Tuning a nanobody against phosphoglucosamine mutase

The target was phosphoglucosamine mutase from Actinomycetes, possibly just one domain of it. The site spanned helices, strands and loops, mixing hydrophobic side chains with arginines and glutamates.

Target sequence: MTVLPQELINVSVADKHAVAQAVSVKQAVADAEAELGERGRVLLRPSGTEQLVRVMVEATTLEAARGTAQRIADIVAKPLS

Starting nanobody: EVQLVESGGGVVQPGGSLRLSCAASGFTGDFDAMSWVRQAPGKGPEWVSSIFDFLGYTLYADSVKGRFTISRDNSKNTLYLQMNSLRPEDTALYYCARDSLDDDVTSRHYSSQGTLVTVSS

All structures and binding outcomes here were computed, and none was measured. Residues are numbered sequentially along each chain, without an antibody scheme, and every mutation is in the binder.

The first variant changed Y to L at position 57, and predicted affinity rose relative to the start. Y57 had rested against target V25 and K26, hydrogen bonding to the K26 backbone. Leucine met target V29 instead, while binder F54 and L55 gained contacts, suggesting that a smaller side chain let its neighbors settle in. This became the running best.

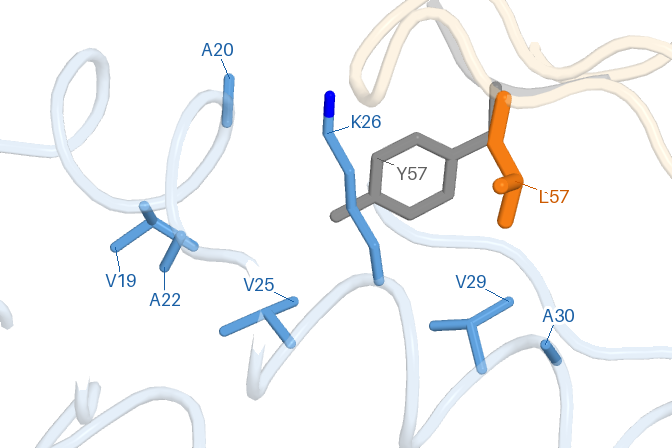
Y to L at position 57, with the old side chain gray, the new one orange and target residues, including V25, K26 and V29, blue. Only one of the repeated predictions is pictured each time, with dashes for its possible hydrogen bonds; some don't hold up in repeat predictions, and the text doesn't count them.

L to R at position 59 with R to S at position 108 amounted to a large predicted setback. L59 had covered target A30 and E33, and R108 had lain against target R41 despite their like charges. The variant could not be placed reliably, so its contacts offered no explanation.

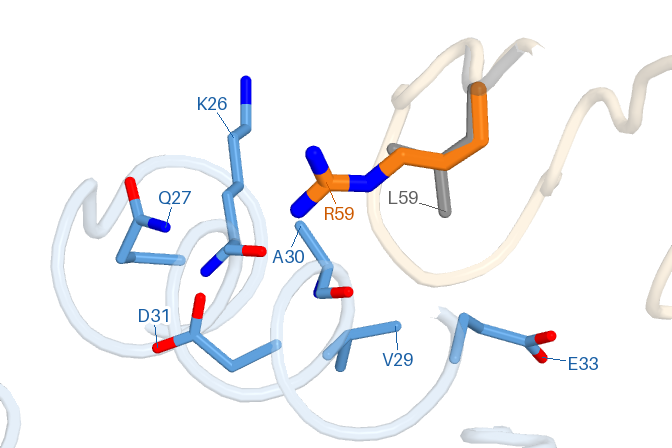
L to R at position 59, overlaid on the earlier design's pose near target A30 and E33.

The binder with A to R at position 33 and G to D at position 56 was predicted to outbind the running best. Where alanine had grazed target L43, arginine packed against it and formed a salt bridge with target E33. D56 only brushed target K26, making the arginine the likelier contributor, though it was not tested alone. Both mutations were kept.

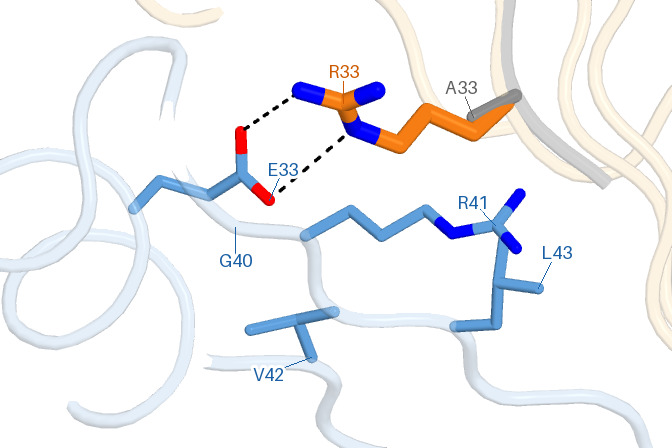
A to R at position 33, beside target E33 and L43.

Introduced together, D to R at position 56, D to N at position 104 and Y to H at position 110 improved modelled binding. N104 traded a salt bridge with target R54 for hydrogen bonds to target N10 and R54, and binder D103 took over the bridge. Positions 56 and 110 made little or no contact either way. All three carried forward.

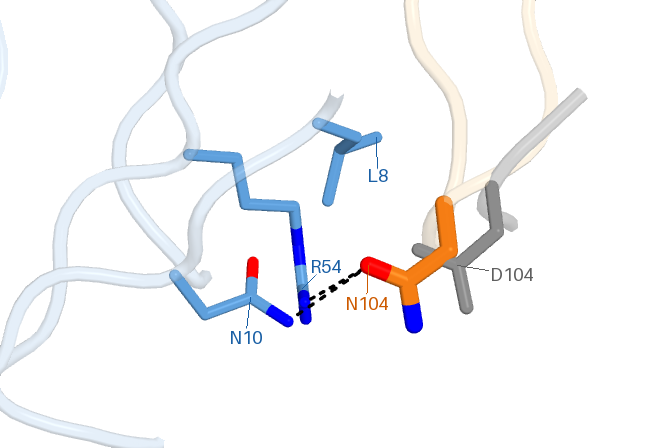
D to N at position 104, with target L8, N10 and R54.

Next came F to V at position 52, L to V at position 101 and R to Y at position 108, and computed affinity worsened sharply. Position 52 lost target V29 and E33. Position 101 lost target L8, R54 and its backbone hydrogen bond to target R45, while Y108 scarcely met target R41. The valines may have been too short to fill these spaces.

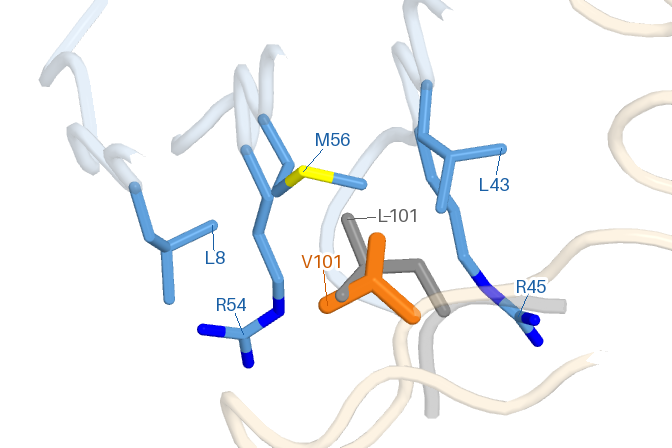
L to V at position 101, near target L43, R45 and R54.

The variant with L to R at position 57 and L to N at position 101 was expected to bind far less tightly than the running best. L57 had lain on target K26 and V29, and L101 on target L8, L43, R45 and R54. No dependable pose emerged, but polar replacements plausibly suited these packing roles poorly.

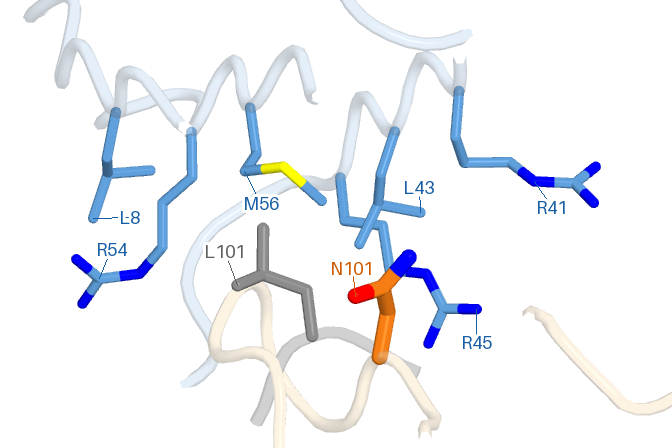
L to N at position 101, with target L8, L43, R45 and R54.

With S to G at position 50 and L to I at position 101, predicted affinity fell. Glycine lacked the hydroxyl that had bonded to target E33. Isoleucine kept the backbone bond to target R45, but its packing shifted to target L43 and M56, and binder D103 lost its salt bridge. Either mutation could have been responsible.

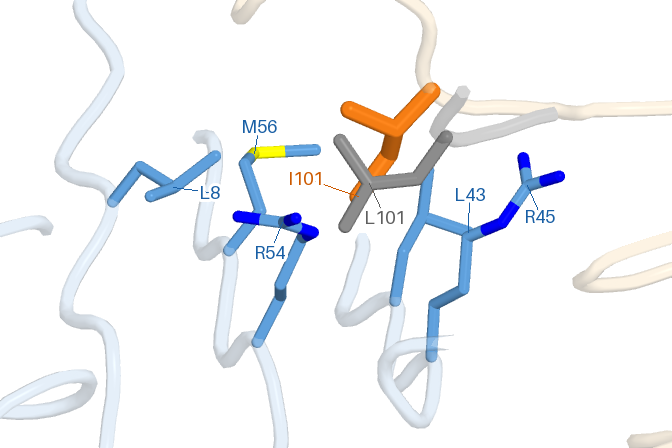
L to I at position 101, near target L43, R45 and M56.

N to D at position 104 was, in sum, a neutral change in the predictions. The hydrogen bonds to target N10 and R54 disappeared and contact with target L8 faded, so these interactions apparently added little. The running best kept N104.

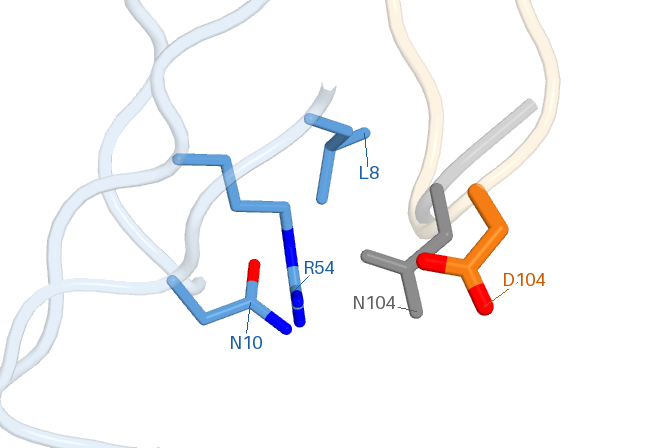
N to D at position 104, beside target L8, N10 and R54.

The binder with L to N at position 55 and R to T at position 108 was predicted to underperform the running best by a wide margin. L55 had nestled against target V29 and L44, its backbone bonding to target K26. Asparagine only leaned on that lysine, and T108 hardly reached target R41. Lost hydrophobic packing was one likely cost.

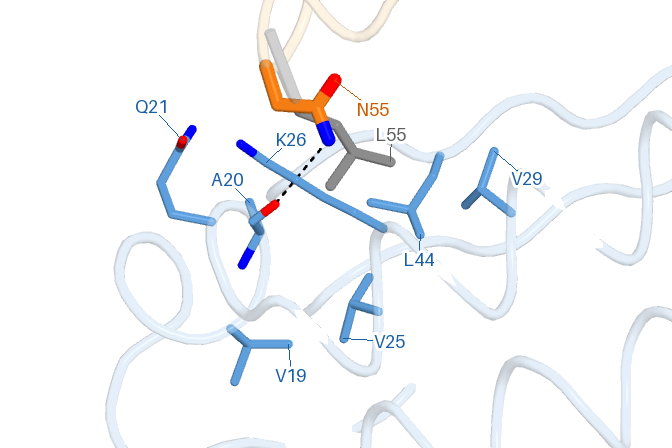
L to N at position 55, among target K26, V29 and L44.

Brought into this binder, V to G at position 105 and H to Y at position 110 improved predicted binding. Neither position made much contact before or after. Nearby, however, binder L101 gained target M56, and binder D103 formed a salt bridge with target R45 and a backbone bond to target R54, while binder N104 lost its contacts. Glycine's flexibility may have let the loop rearrange. Both mutations were kept.

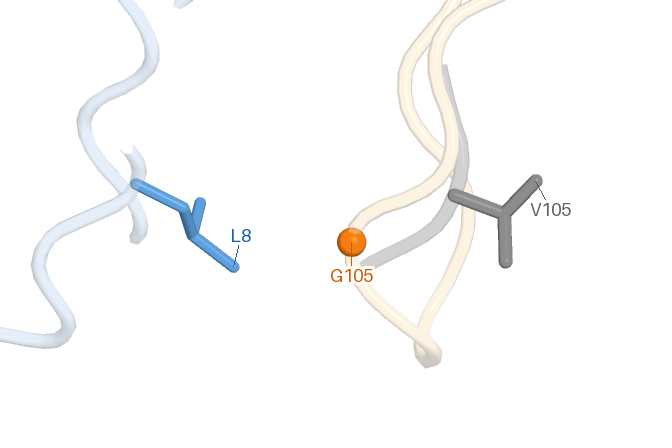
V to G at position 105, near target L8.

R to T at position 33 and D to E at position 103 followed, and modelled affinity worsened greatly. Threonine gave up the salt bridge to target E33 and most of the packing on target R41 and L43. E103 preserved aspartate's interactions, which pointed toward position 33 without proving it.

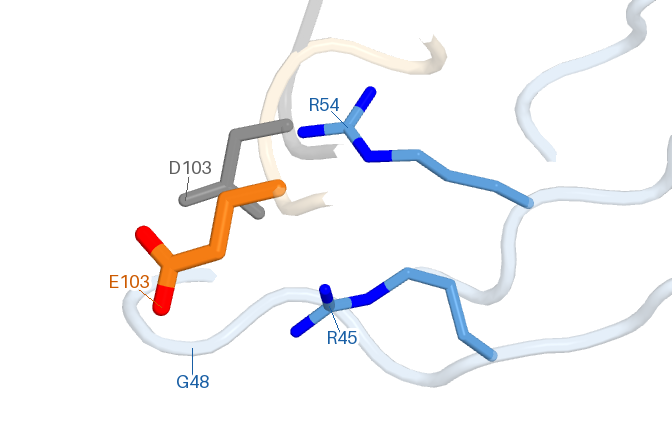
D to E at position 103, with target R45, G48 and R54.

The variant with F to S at position 52 and D to E at position 103 was expected to bind less tightly. E103 added a salt bridge to target R54 and a hydrogen bond to the target G48 backbone, but serine left target V29 and E33 without their aromatic partner. Losing the ring probably outweighed any polar gains.

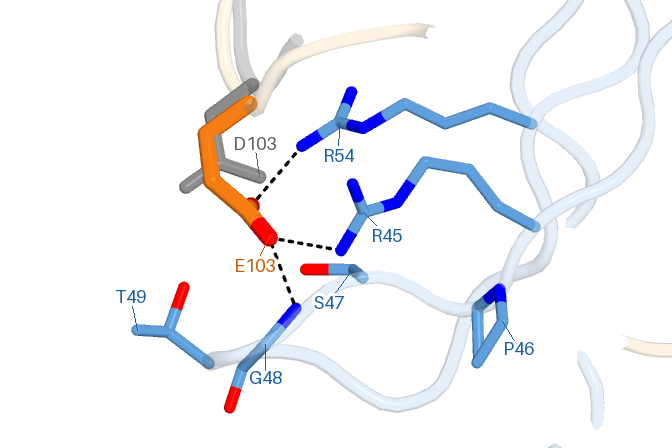
D to E at position 103, beside target R45 through T49 and R54.

Changing D to Y at position 32, F to W at position 54 and D to W at position 103 lowered predicted affinity. Positions 32 and 54 kept the same partners. W103 spread over target R45, S47, L52 and R54 but forfeited the salt bridge, and binder L55 slipped off target L44. Extra bulk seemingly did not repay those losses.

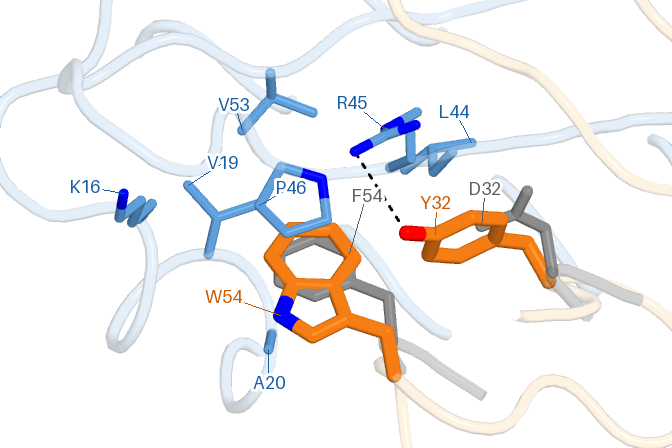
F to W at position 54 and D to Y at position 32, near target V19, L44, R45 and P46.

R to D at position 56 came out neutral for computed binding. Both side chains merely skimmed target K26, which probably explained why reversing the charge mattered so little. R56 stayed.

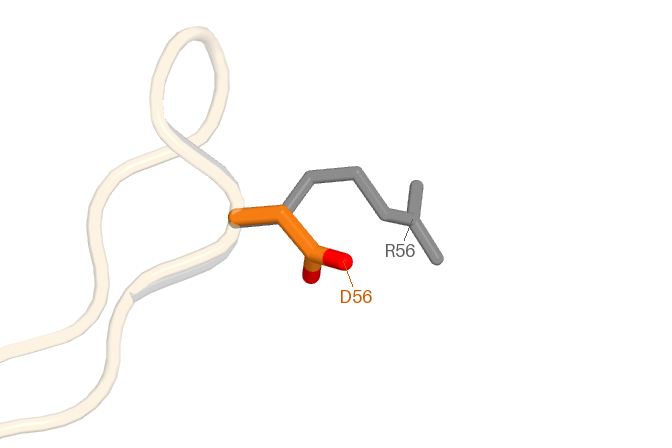
R to D at position 56, with no target residue close enough to draw.

The binder with D to K at position 99 was predicted to fall far short of the running best. Aspartate had formed a salt bridge with target R41, whereas lysine put a positive charge beside it. Packing on target R41 and L43 remained, and a new bridge to target E58 appeared, yet these evidently could not compensate. As a lone mutation, this was the clearest evidence of a charge preference.

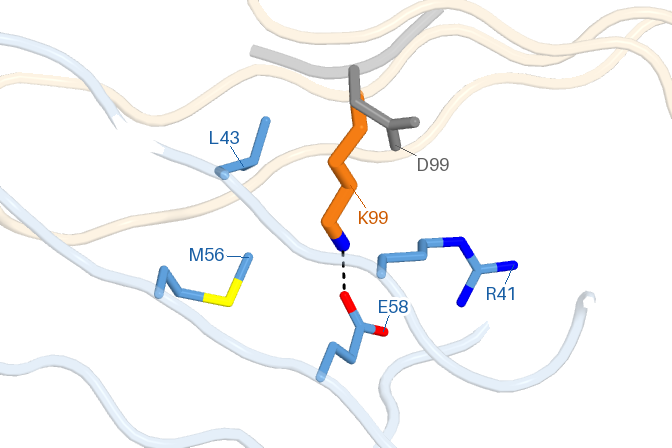
D to K at position 99, with target R41, L43 and E58.

Introduced together, R to G at position 33, D to N at position 102 and R to P at position 108 were a large setback for predicted binding. No trustworthy pose was found. Glycine removed the side chain that had paired with target E33, while positions 102 and 108 had made only glancing contacts, though proline might also have distorted the loop.

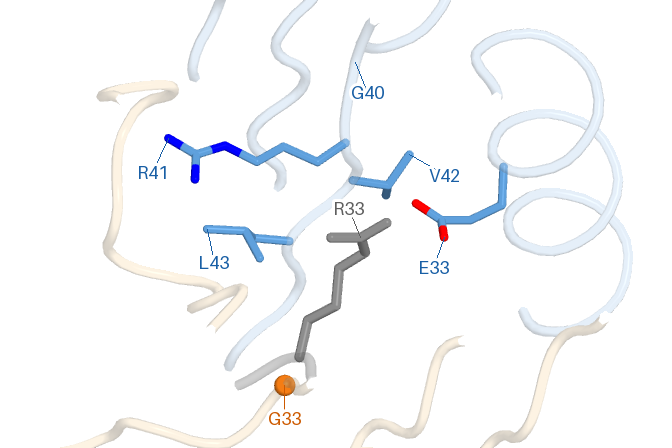
R to G at position 33, overlaid on the earlier design's pose near target E33, R41 and L43.

Then came L to M at position 55, S to T at position 107 and H to W at position 109, and predicted affinity worsened. Methionine retained leucine's contacts, although binder F54 lost target V19 and A20. T107 exchanged hydrogen bonds to target Q6 and R41 for packing on target L43 and M56, and W109 lost histidine's bond to target R41. The missing polar contacts may have contributed.

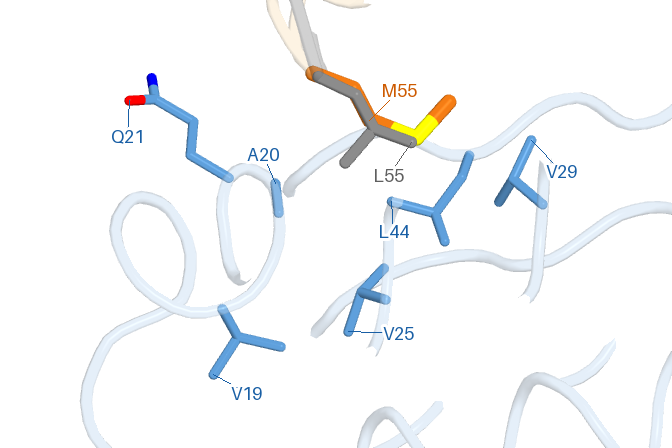
L to M at position 55, among target V19, A20, V29 and L44.

The best design overall was the variant that introduced G105 and restored Y110. It differed from the start by R33, R56, L57, N104 and G105, and was predicted to bind far better, with a confidently modelled interface.

Final nanobody: EVQLVESGGGVVQPGGSLRLSCAASGFTGDFDRMSWVRQAPGKGPEWVSSIFDFLRLTLYADSVKGRFTISRDNSKNTLYLQMNSLRPEDTALYYCARDSLDDNGTSRHYSSQGTLVTVSS

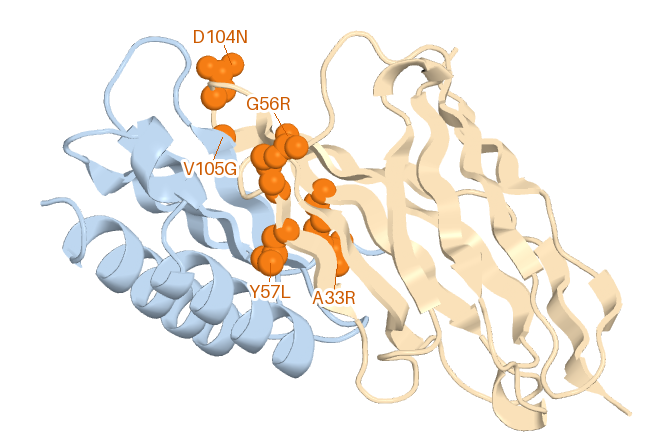
The final complex, with the target pale blue, the binder pale orange and side chains that differ from the start as orange spheres.

The predictions favored hydrophobic binder residues F52, F54, L55, L57 and L59 over the target's helices and adjoining strands, with leucine preferred to tyrosine at 57. They also favored binder L101 against target L43, R45 and M56. Around this packing sat complementary charges: binder R33 against target E33, binder D99 against target R41, and an acidic residue at binder 103 against target R45. Binder S50, S107 and H109 supplied hydrogen bonds, a flexible residue at 105 appeared helpful, and positions 56 and 104 tolerated the swaps tried.

The clearest thing to avoid was a positive charge at binder position 99. Less directly, since those mutations came in groups, the predictions argued against shortening binder R33, putting small or polar residues at 52, 55 or 101, and placing arginine at 57 or 59.